Computed Binder Variants Against Bacterial GDP-L-fucose Synthase

The target was GDP-L-fucose synthase from Bacteria, and the binder was a minibinder of 65 residues.

Target sequence: MLSLSEQRILVTGGAGFLGKQVINQLIVAGANPDKITVTRSRDCDLRDLDNCKRAAEHQDIIIHLAAHVGGIGLNREKPAELFYDNLMMGTQLIHAAYQAGVKKFVCVGTICAYPKFTPVPFHEDDLWNGYPEETNAPYGIAKKALLVQLQSYRQQYGFNGIYLLPVNLYGPEDNFDPRSSHVIPALIRKVYEAQQKGDKQLPVWGDGSPTREFLYSTDAALGIVMATQNYNESEPVNLGNNYEISIKDLVQLICELMEFDGEIIWETDQPNGQPRRCLDTTRAQEKFGFVAQTEFRQGLKNTIDWYRQNAK

Starting binder sequence: METIEERLRKAVKILEEMAEFAEEQRVKSLEDGDDSLAEAFDKLEMLIDVAQIQVEKVIDELRNR

The two are predicted to dock like this:
């Protein structure tokens, strides 16, 4: 287990949703806050090679969380930006880290990189068995290329880069924007707005039968820090929750936790989406002992409570 | 008489306001070319975020009792 107390650690995206949790977990694991550096896209555009070089200087460890991401709408409207921004940031930062003598690079990828037709649960060995879903592919391929870069740099230079694949995250400070939010924040906001208007009906697309896996942001951060301390191999590693919930049960649980007294109206003429999406979590547990620790009901309650305190 | 949870929620609101202030001052410092002060506010903001996370964990613990 790598001791963090003397390490200079750069966390790209460290002021964001996942990044704040990673900073907290680093400090809990013994990292010195004075030796942690955070970059923000506003101040340090990692698409600029000189910025990558400056960011990598004098760092022992880089944890790369920064990404240009969004919901389905952004994927459809701006595929070229998603490809270019994510690829250039990661590619240049990895190279700059190698040149600067960084001891370990931790790259956080995306499950969007998995092939469109991947058997469920997703095993890391399936990652290259086909092309991603078309709307996800620019983002997914851009991030998956970084895995190949890290593996190539390990083979040629002995560069210690690891690659992690978290499932869909949720938690406090998630994105609740109605145009780009994922299913959990979208549902929480929808119920909240129905309560504010006094609506007694909550329309939801589909029949609720699909199941999904969600990982609490604190647990994702724990997994990232445990891998930073304990994982040094070239193979990618899933970070998952080992818990699935149907959309029907998810909506019912949100309504229960928020005390919504109305009726759920399933719009069954709308698409359901894929019937099941989840990760195999065996590799993370076997290689560095990671198991998600937050019960889903509790994580969901914490997320709802955060939204209520911050909703306007 | 205020409960422990109510007092901690007030602390969270104060920490949120401090983080917003630190971010504003960081941006202003960069615009003014004062990189040393910008770095000081950047570090302050990071530590406030961590403190907020820790206070929220105590609130969560109290709710589970």
């Amino acid at each position: 287990m790598l001791s963090l107390s003397e390490q200079r650690i750069l966390v790209t995206g460290g002021a964001g949703f996942l990044g704040k949790q990673v900073i907290n977990q680093l400090i809990v694991a013994g990292a010195n806050p004075d030796k942690i550096t955070v970059t923000r896209s506003r101040d340090c555009d990692l698409r600029d090679l000189d910025n990558c070089k400056r960011a990598a200087e004098h760092q022992d460890i880089i944890i790369h969380l920064a990404a240009h991401v969004g919901g389905i709408g952004l994927n459809r409207e701006k595929p070229a930006e998603l490809f270019y921004d994510n690829l250039m940031m990661g590619t240049q930062l990895i190279h700059a880290a190698y040149q600067a003598g960084v001891k370990k690079f931790v790259c956080v990828g995306t499950i969007c990189a998995y092939p469109k037709f991947t058997p469920v649960p997703f095993h890391e060995d399936d990652l290259w068995n086909g092309y991603p879903e078309e709307t996800n592919a620019p983002y997914g391929i851009a991030k998956k290329a970084l895995l190949v870069q890290l593996q190539s740099y390990r083979q040629q230079y002995g560069f210690n880069g690891i690659y992690l694949l978290p499932v869909n995250l949720y938690g406090p400070e998630d994105n609740f924007d109605p145009r780009s939010s994922h299913v959990i924040p979208a549902l929480i906001r929808k119920v909240y707005e129905a309560q504010q208007k006094g609506d007694k009906q909550l329309p939801v697309w589909g029949d609720g039968s699909p199941t999904r896996e969600f990982l609490y942001s604190t647990d994702a951060a724990l997994g990232i820090v445990m891998a930073t301390q304990n994982y040094n191999e070239s193979e990618p590693v899933n970070l998952g929750n080992n818990y699935e919930i149907s959309i029907k049960d998810l909506v019912q649980l949100i309504c229960e936790l928020m005390e919504f007294d109305g009726e759920i109206i399933w719009e069954t003429d709308q698409p359901n989406g894929q019937p099941r999406r989840c990760l195999d979590t065996t590799r993370a547990q076997e290689k560095f002992g990671f198991v998600a620790q937050t019960e889903f009901r509790q994580g969901l309650k914490n997320t709802i409570d955060w939204y209520r305190q911050n909703a306007k | 008489m205020e409960t422990i949870e109510e007092r901690l929620r007030k602390a969270v609101k104060i920490l949120e306001e401090m983080a917003e202030f630190a971010e504003e001052q960081r941006v202003k410092s960069l615009e003014d070319g004062d990189d040393s002060l910008a770095e000081a506010f950047d570090k302050l903001e990071m530590l406030i975020d961590v403190a907020q996370i820790q206070v929220e964990k105590v609130i969560d613990e109290l709710r589970n009792r």

All structures and binding outcomes described here were computed, not measured in the laboratory.

The first candidate carried two replacements in helix 2 of the binder, D42I and R63K, and was compared with the starting design as the reference. Predicted binding was greatly reduced, and the starting design remained the reference. In it, D42 formed a salt bridge with target R40, while R63 packed on target D305 and formed a salt bridge with it, despite lying close to the like-charged target K301. The candidate's own pose was not predicted with confidence, so its new contacts cannot be read. Isoleucine cannot pair with the charge of R40, which may have contributed, but the two replacements were not separated.

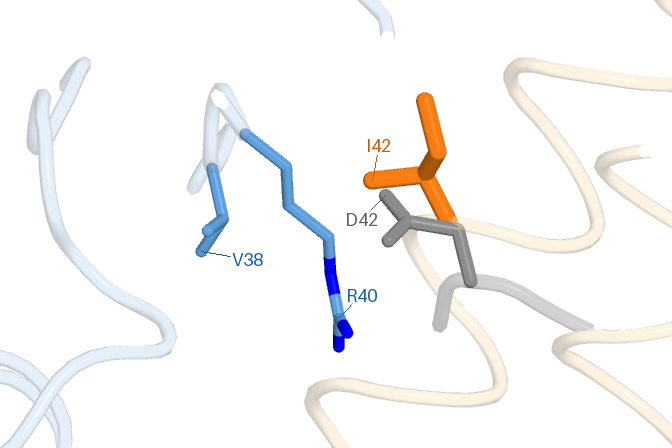
Binder replacement D42I near target residues V38 and R40, with the old side chain in gray, the new one in orange and the target's residues in blue. Here and below, any dashes link polar atoms that lie close in one sampled model; a bond that most other predictions lack is treated as absent in the text.

The next candidate combined K57N and D60N, both in helix 2. The pair was predicted to be advantageous, and this candidate became the reference. Position 57 had no steady contact with the target before or after the change. At position 60, the aspartate's hydrogen bond to target N302 gave way to packing of the asparagine on the same residue, and M46 of the binder also came to pack on target V38. The benefit may reflect the removal of a negative charge beside an uncharged partner, although K57N could have contributed by a route that the contacts do not show.

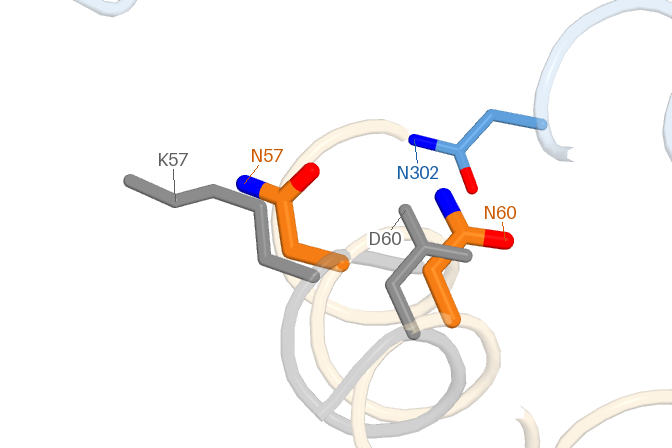
Binder replacements D60N and K57N, with target residue N302.

A single replacement in helix 1, R9E, followed. Predicted binding was essentially unchanged, and the reference was kept. R9 had packed on target Q309, whereas E9 made only slight contact with it. Elsewhere, E56 of the binder now lay close to target E173, which carries the same charge. Q309 is uncharged and offers neither side chain a charge to pair with, which may be why the reversal mattered so little.

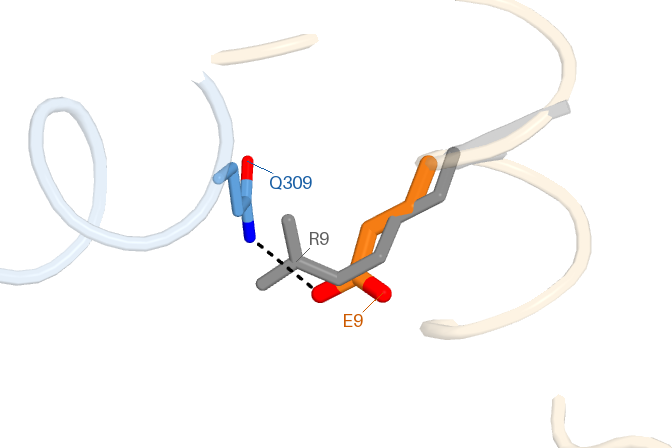
Binder replacement R9E, with target residue Q309.

In helix 2, E56R was then tested alone. Predicted binding was improved, and R56 was carried forward in the new reference. The glutamate had made only marginal contact with target W306; the arginine packed on it. R9 also gained a salt bridge with target D305, and R63 no longer lay close to the like-charged K301. The longer side chain of arginine probably covers the broad aromatic surface of W306 better than glutamate does.

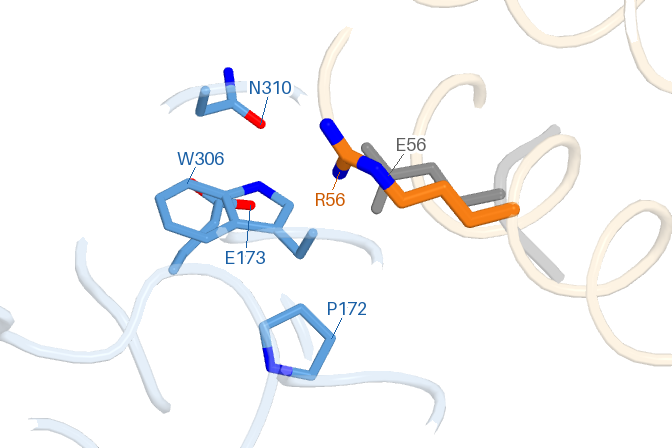
Binder replacement E56R, with target residues P172, E173, W306 and N310.

Another pair joined E16K in helix 1 with R63Q in helix 2. This candidate, too, was predicted to bind better than its predecessor and became the reference. Position 16 kept its hydrogen bond to target N310 despite the reversal of charge. At position 63, packing on target D305 and a salt bridge with it were exchanged for a hydrogen bond from glutamine. The hydrogen bond from K13 to the backbone of target Q309 was lost. These contacts do not explain the improvement, since a charged pair was given up and nothing obvious replaced it, and the effects of the two replacements cannot be told apart.

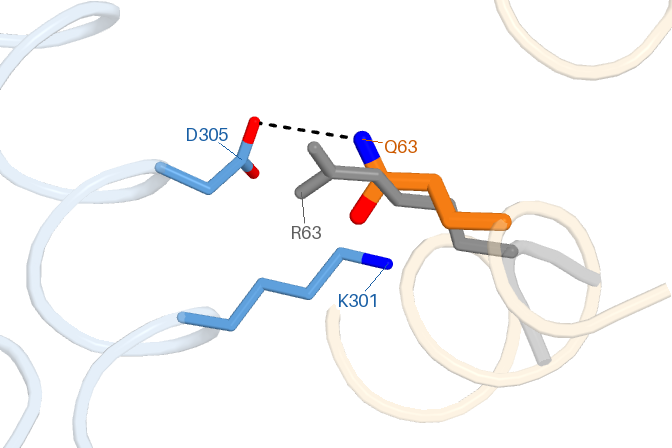
Binder replacement R63Q, with target residues K301 and D305.

Four replacements came together in the next candidate: E2L in the loop at the start of the binder, V12L in helix 1, and D49N and N60V in helix 2. The combination was predicted to be advantageous, and all four were carried forward. Residue 2 had no steady contact with the target in either form, and residue 12 stayed at the margin of target Q309. N49 still packed on target K20 but lacked the salt bridge that D49 had formed. V60 touched target Q298 and N302 only lightly, where N60 had packed on N302. A salt bridge appeared between E23 of the binder and target R40, while M46 lost its packing on V38, V50 its packing on I27, and Q63 its hydrogen bond to D305. With more contacts lost than gained, the local picture does not account for the improvement, and no single replacement can be credited.

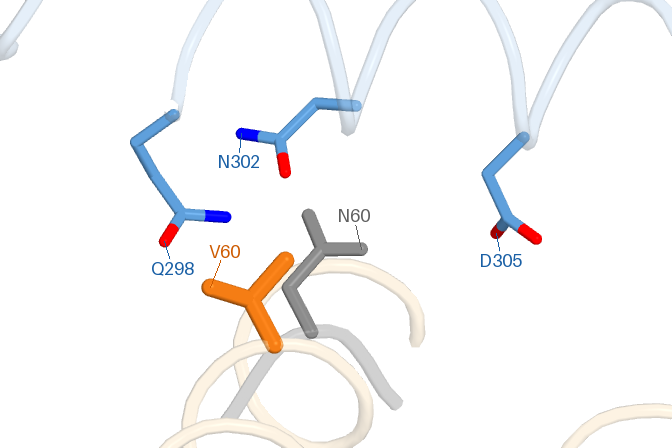
Binder replacement N60V, with target residues Q298, N302 and D305.

E23D, V27A and S29A in helix 1 were next combined with M46I in helix 2. Predicted binding was unchanged, and none of the four was carried forward. D23 formed salt bridges with both R40 and R42 of the target, where E23 had reached only R40. A27 lost the packing of V27 on R42, and position 29 had no steady contact in either form. I46 packed on target V38 instead of I23, P33 and I36, and K43 moved one of its hydrogen bonds from the backbone of P33 to that of D34. The added charge pairing may have offset the lost packing, but the candidate does not isolate either effect.

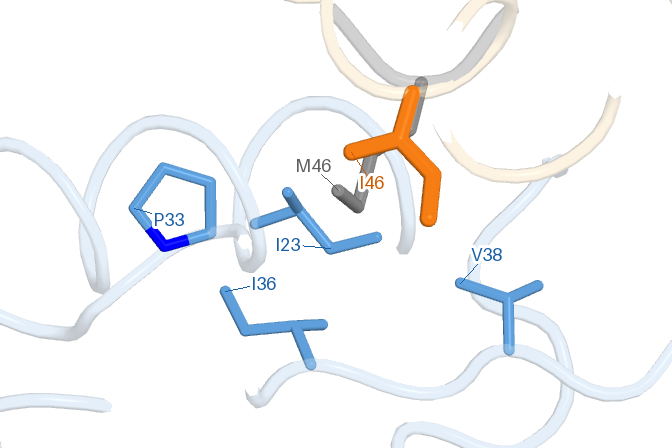
Binder replacement M46I, with target residues I23, P33, I36 and V38.

The following candidate contained K13R in helix 1 and L47M, I53E and R56N in helix 2. Its predicted binding was greatly reduced, and the reference stayed as it was. R13 lost a slight contact with target Q309, while M47 still packed on P33 as L47 had. I53 had packed on target K20, Q21 and N24; E53 kept its packing only on N24 and added a hydrogen bond to Q21. N56 made no steady contact, whereas R56 had packed on W306 and formed a salt bridge with E173. R9 also lost its hydrogen bonds to Q309, and new packing by R9 on D305, K16 on N310 and V60 on Q298 did not compensate. Asparagine is probably too short to replace arginine at position 56, but the share of each replacement in the loss is unknown.

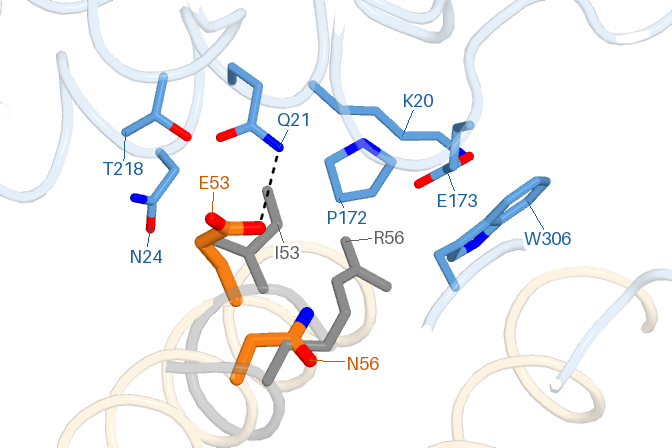
Binder replacements I53E and R56N, with target residues K20, Q21, N24, P172, E173, T218 and W306.

Position 56 was then examined alone through R56L. Predicted binding was reduced, and arginine was retained. L56 made only slight contact with target P172, having lost both the packing on W306 and the salt bridge with E173. Packing was gained by K16 on N310, K43 on D34 and V60 on Q298. Leucine is shorter than arginine and uncharged, so it could not restore either of the lost contacts, which is the likeliest reason for the decline.

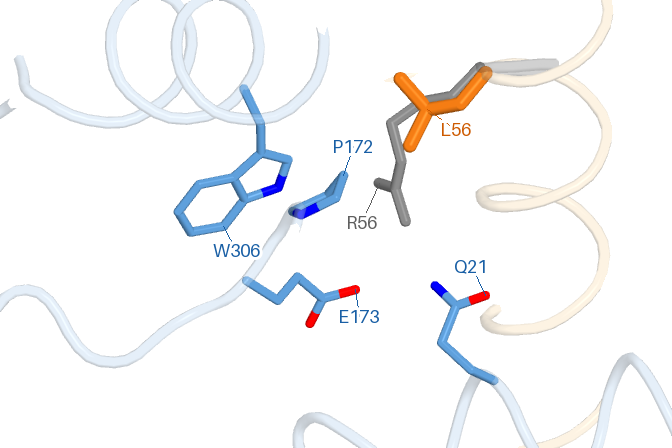
Binder replacement R56L, with target residues Q21, P172, E173 and W306.

E39F, also in helix 2, was tested by itself. The replacement was predicted to be tolerated, with no gain, and was not carried forward. E39 had no steady contact with the target, and F39 only grazed D34. An aromatic ring has little to offer where it finds so little surface to cover.

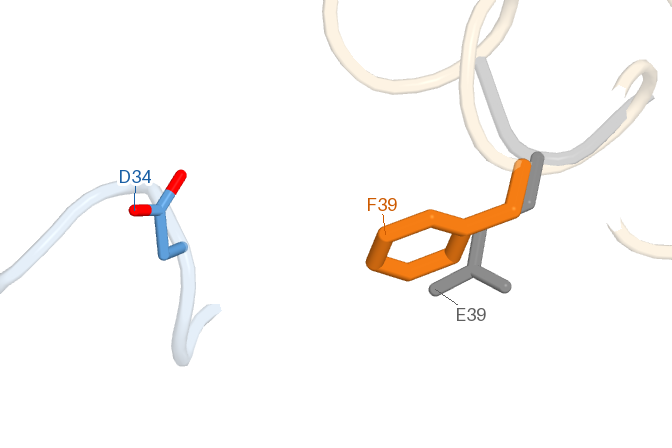
Binder replacement E39F, with target residue D34.

Two helix 2 replacements, N49Y and V60Q, were made together. Predicted binding was reduced, and the reference did not change. Y49 kept the packing on target K20 and extended it to A15. Q60 packed on Q298 and formed a hydrogen bond to N302, a fuller set of contacts than V60 had made. The salt bridge between E23 and target R40 was lost, however, and this missing charge pair may have outweighed the local gains.

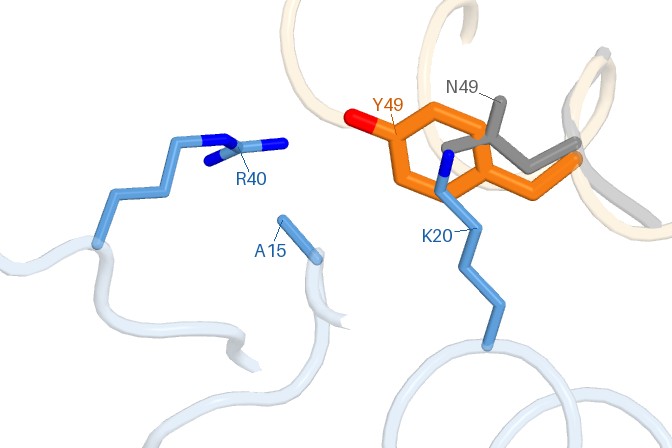
Binder replacement N49Y, with target residues A15, K20 and R40.

A broader candidate combined R9L and R26E in helix 1 with K43F and N64Y in helix 2. Predicted binding was greatly reduced, and the reference was kept. There, R9 formed a salt bridge with target D305 and hydrogen bonds to Q309, one of them from its backbone. R26 packed on R40 and formed a salt bridge with D43, K43 made hydrogen bonds to the backbone of P33 and I36, and N64 made one to Q298. No confident pose was obtained for the candidate, so the fate of these contacts is unknown. R9L and R26E both removed positive charges that had been paired with target aspartates, a plausible but unisolated cause.

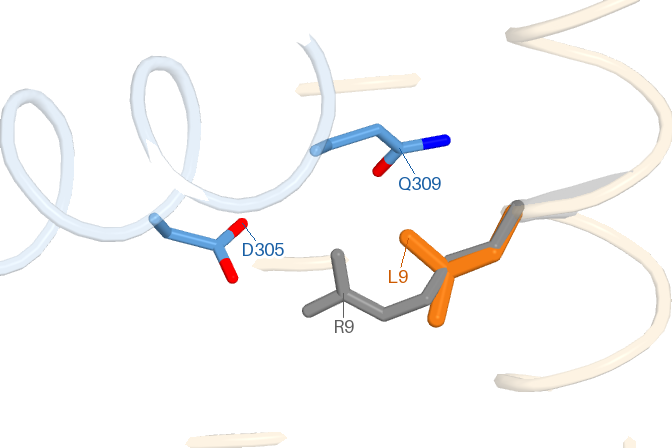
Binder replacement R9L laid onto the earlier design's pose, with target residues D305 and Q309.

V60T tested position 60 without any other change. Predicted binding was unchanged, and valine stayed in place. T60 packed on target Q298 and formed a hydrogen bond to N302, and R56 additionally packed on P172. Why these extra contacts brought no benefit is not evident from the model; the cost of burying a polar group may have cancelled their value.

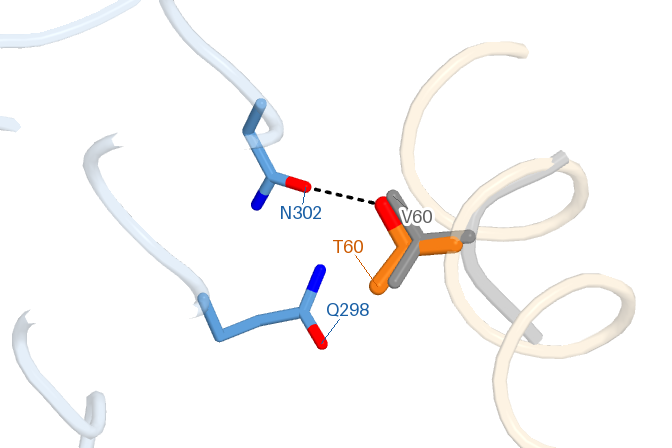
Binder replacement V60T, with target residues Q298 and N302.

E23D in helix 1 was finally paired with R56W in helix 2. The pair was predicted to be tolerated, leaving binding unchanged and the reference in place. D23 formed its salt bridge with target R42 rather than R40. W56 gave up the salt bridge with E173 but packed on D305, W306 and Q309. R26 now lay close to the like-charged R42, and Q63 formed a hydrogen bond to D305. The large aromatic surface of tryptophan may have made up for the charge it lacks.

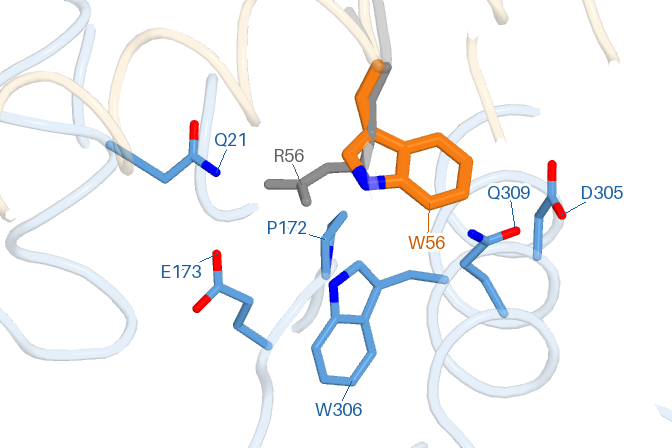
Binder replacement R56W, with target residues Q21, P172, E173, D305, W306 and Q309.

The best design overall was therefore the one that first combined E2L, V12L, D49N and N60V with the earlier E16K, E56R, K57N and R63Q. Its predicted binding was far better than that of the starting design, and its interface was modelled with confidence.

Final binder sequence: MLTIEERLRKALKILKEMAEFAEEQRVKSLEDGDDSLAEAFDKLEMLINVAQIQVRNVIVELQNR

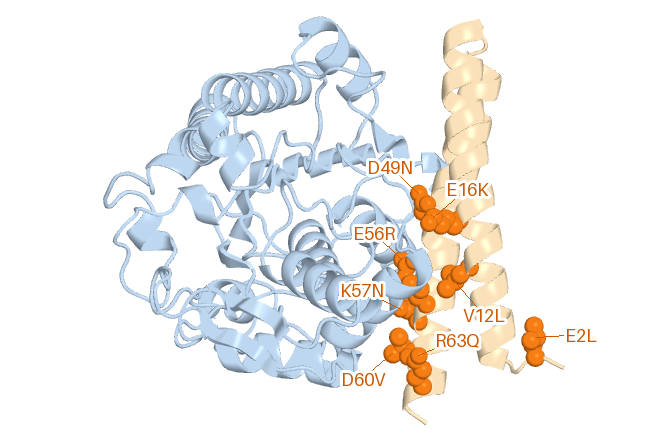
The whole final complex, with the target in pale blue, the binder in pale orange and the side chains that differ from the starting design shown as orange spheres.

The predictions favor a binder that meets this target with well-placed charges around a modest nonpolar core. The clearest lesson concerns position 56, beside target W306 and E173: arginine was better than glutamate or leucine when each was tested alone, and tryptophan appeared tolerated alongside E23D. A side chain large enough to cover W306 is favored there, and short or poorly reaching ones are best avoided.

Near target R40 and R42, acidic side chains at 23, 42 and 45 supply matching charge, and either glutamate or aspartate appeared acceptable at 23. R26 pairs with target D43, and I53, M46 and L47 provide nonpolar packing. Replacements at 26, 42 and 53 occurred only in combinations that fared much worse, so keeping the present residues is prudent rather than proven. At position 9, glutamate was tolerated before R9 had paired with D305; leucine was tested only within a damaging combination.

At position 60, valine and threonine were predicted to be equivalent, so an added hydrogen bond to N302 is no assurance of stronger binding. Asparagine at 49 and glutamine at 63 belonged to improved combinations, which suggests that not every salt bridge needs to be preserved, though neither was tested alone.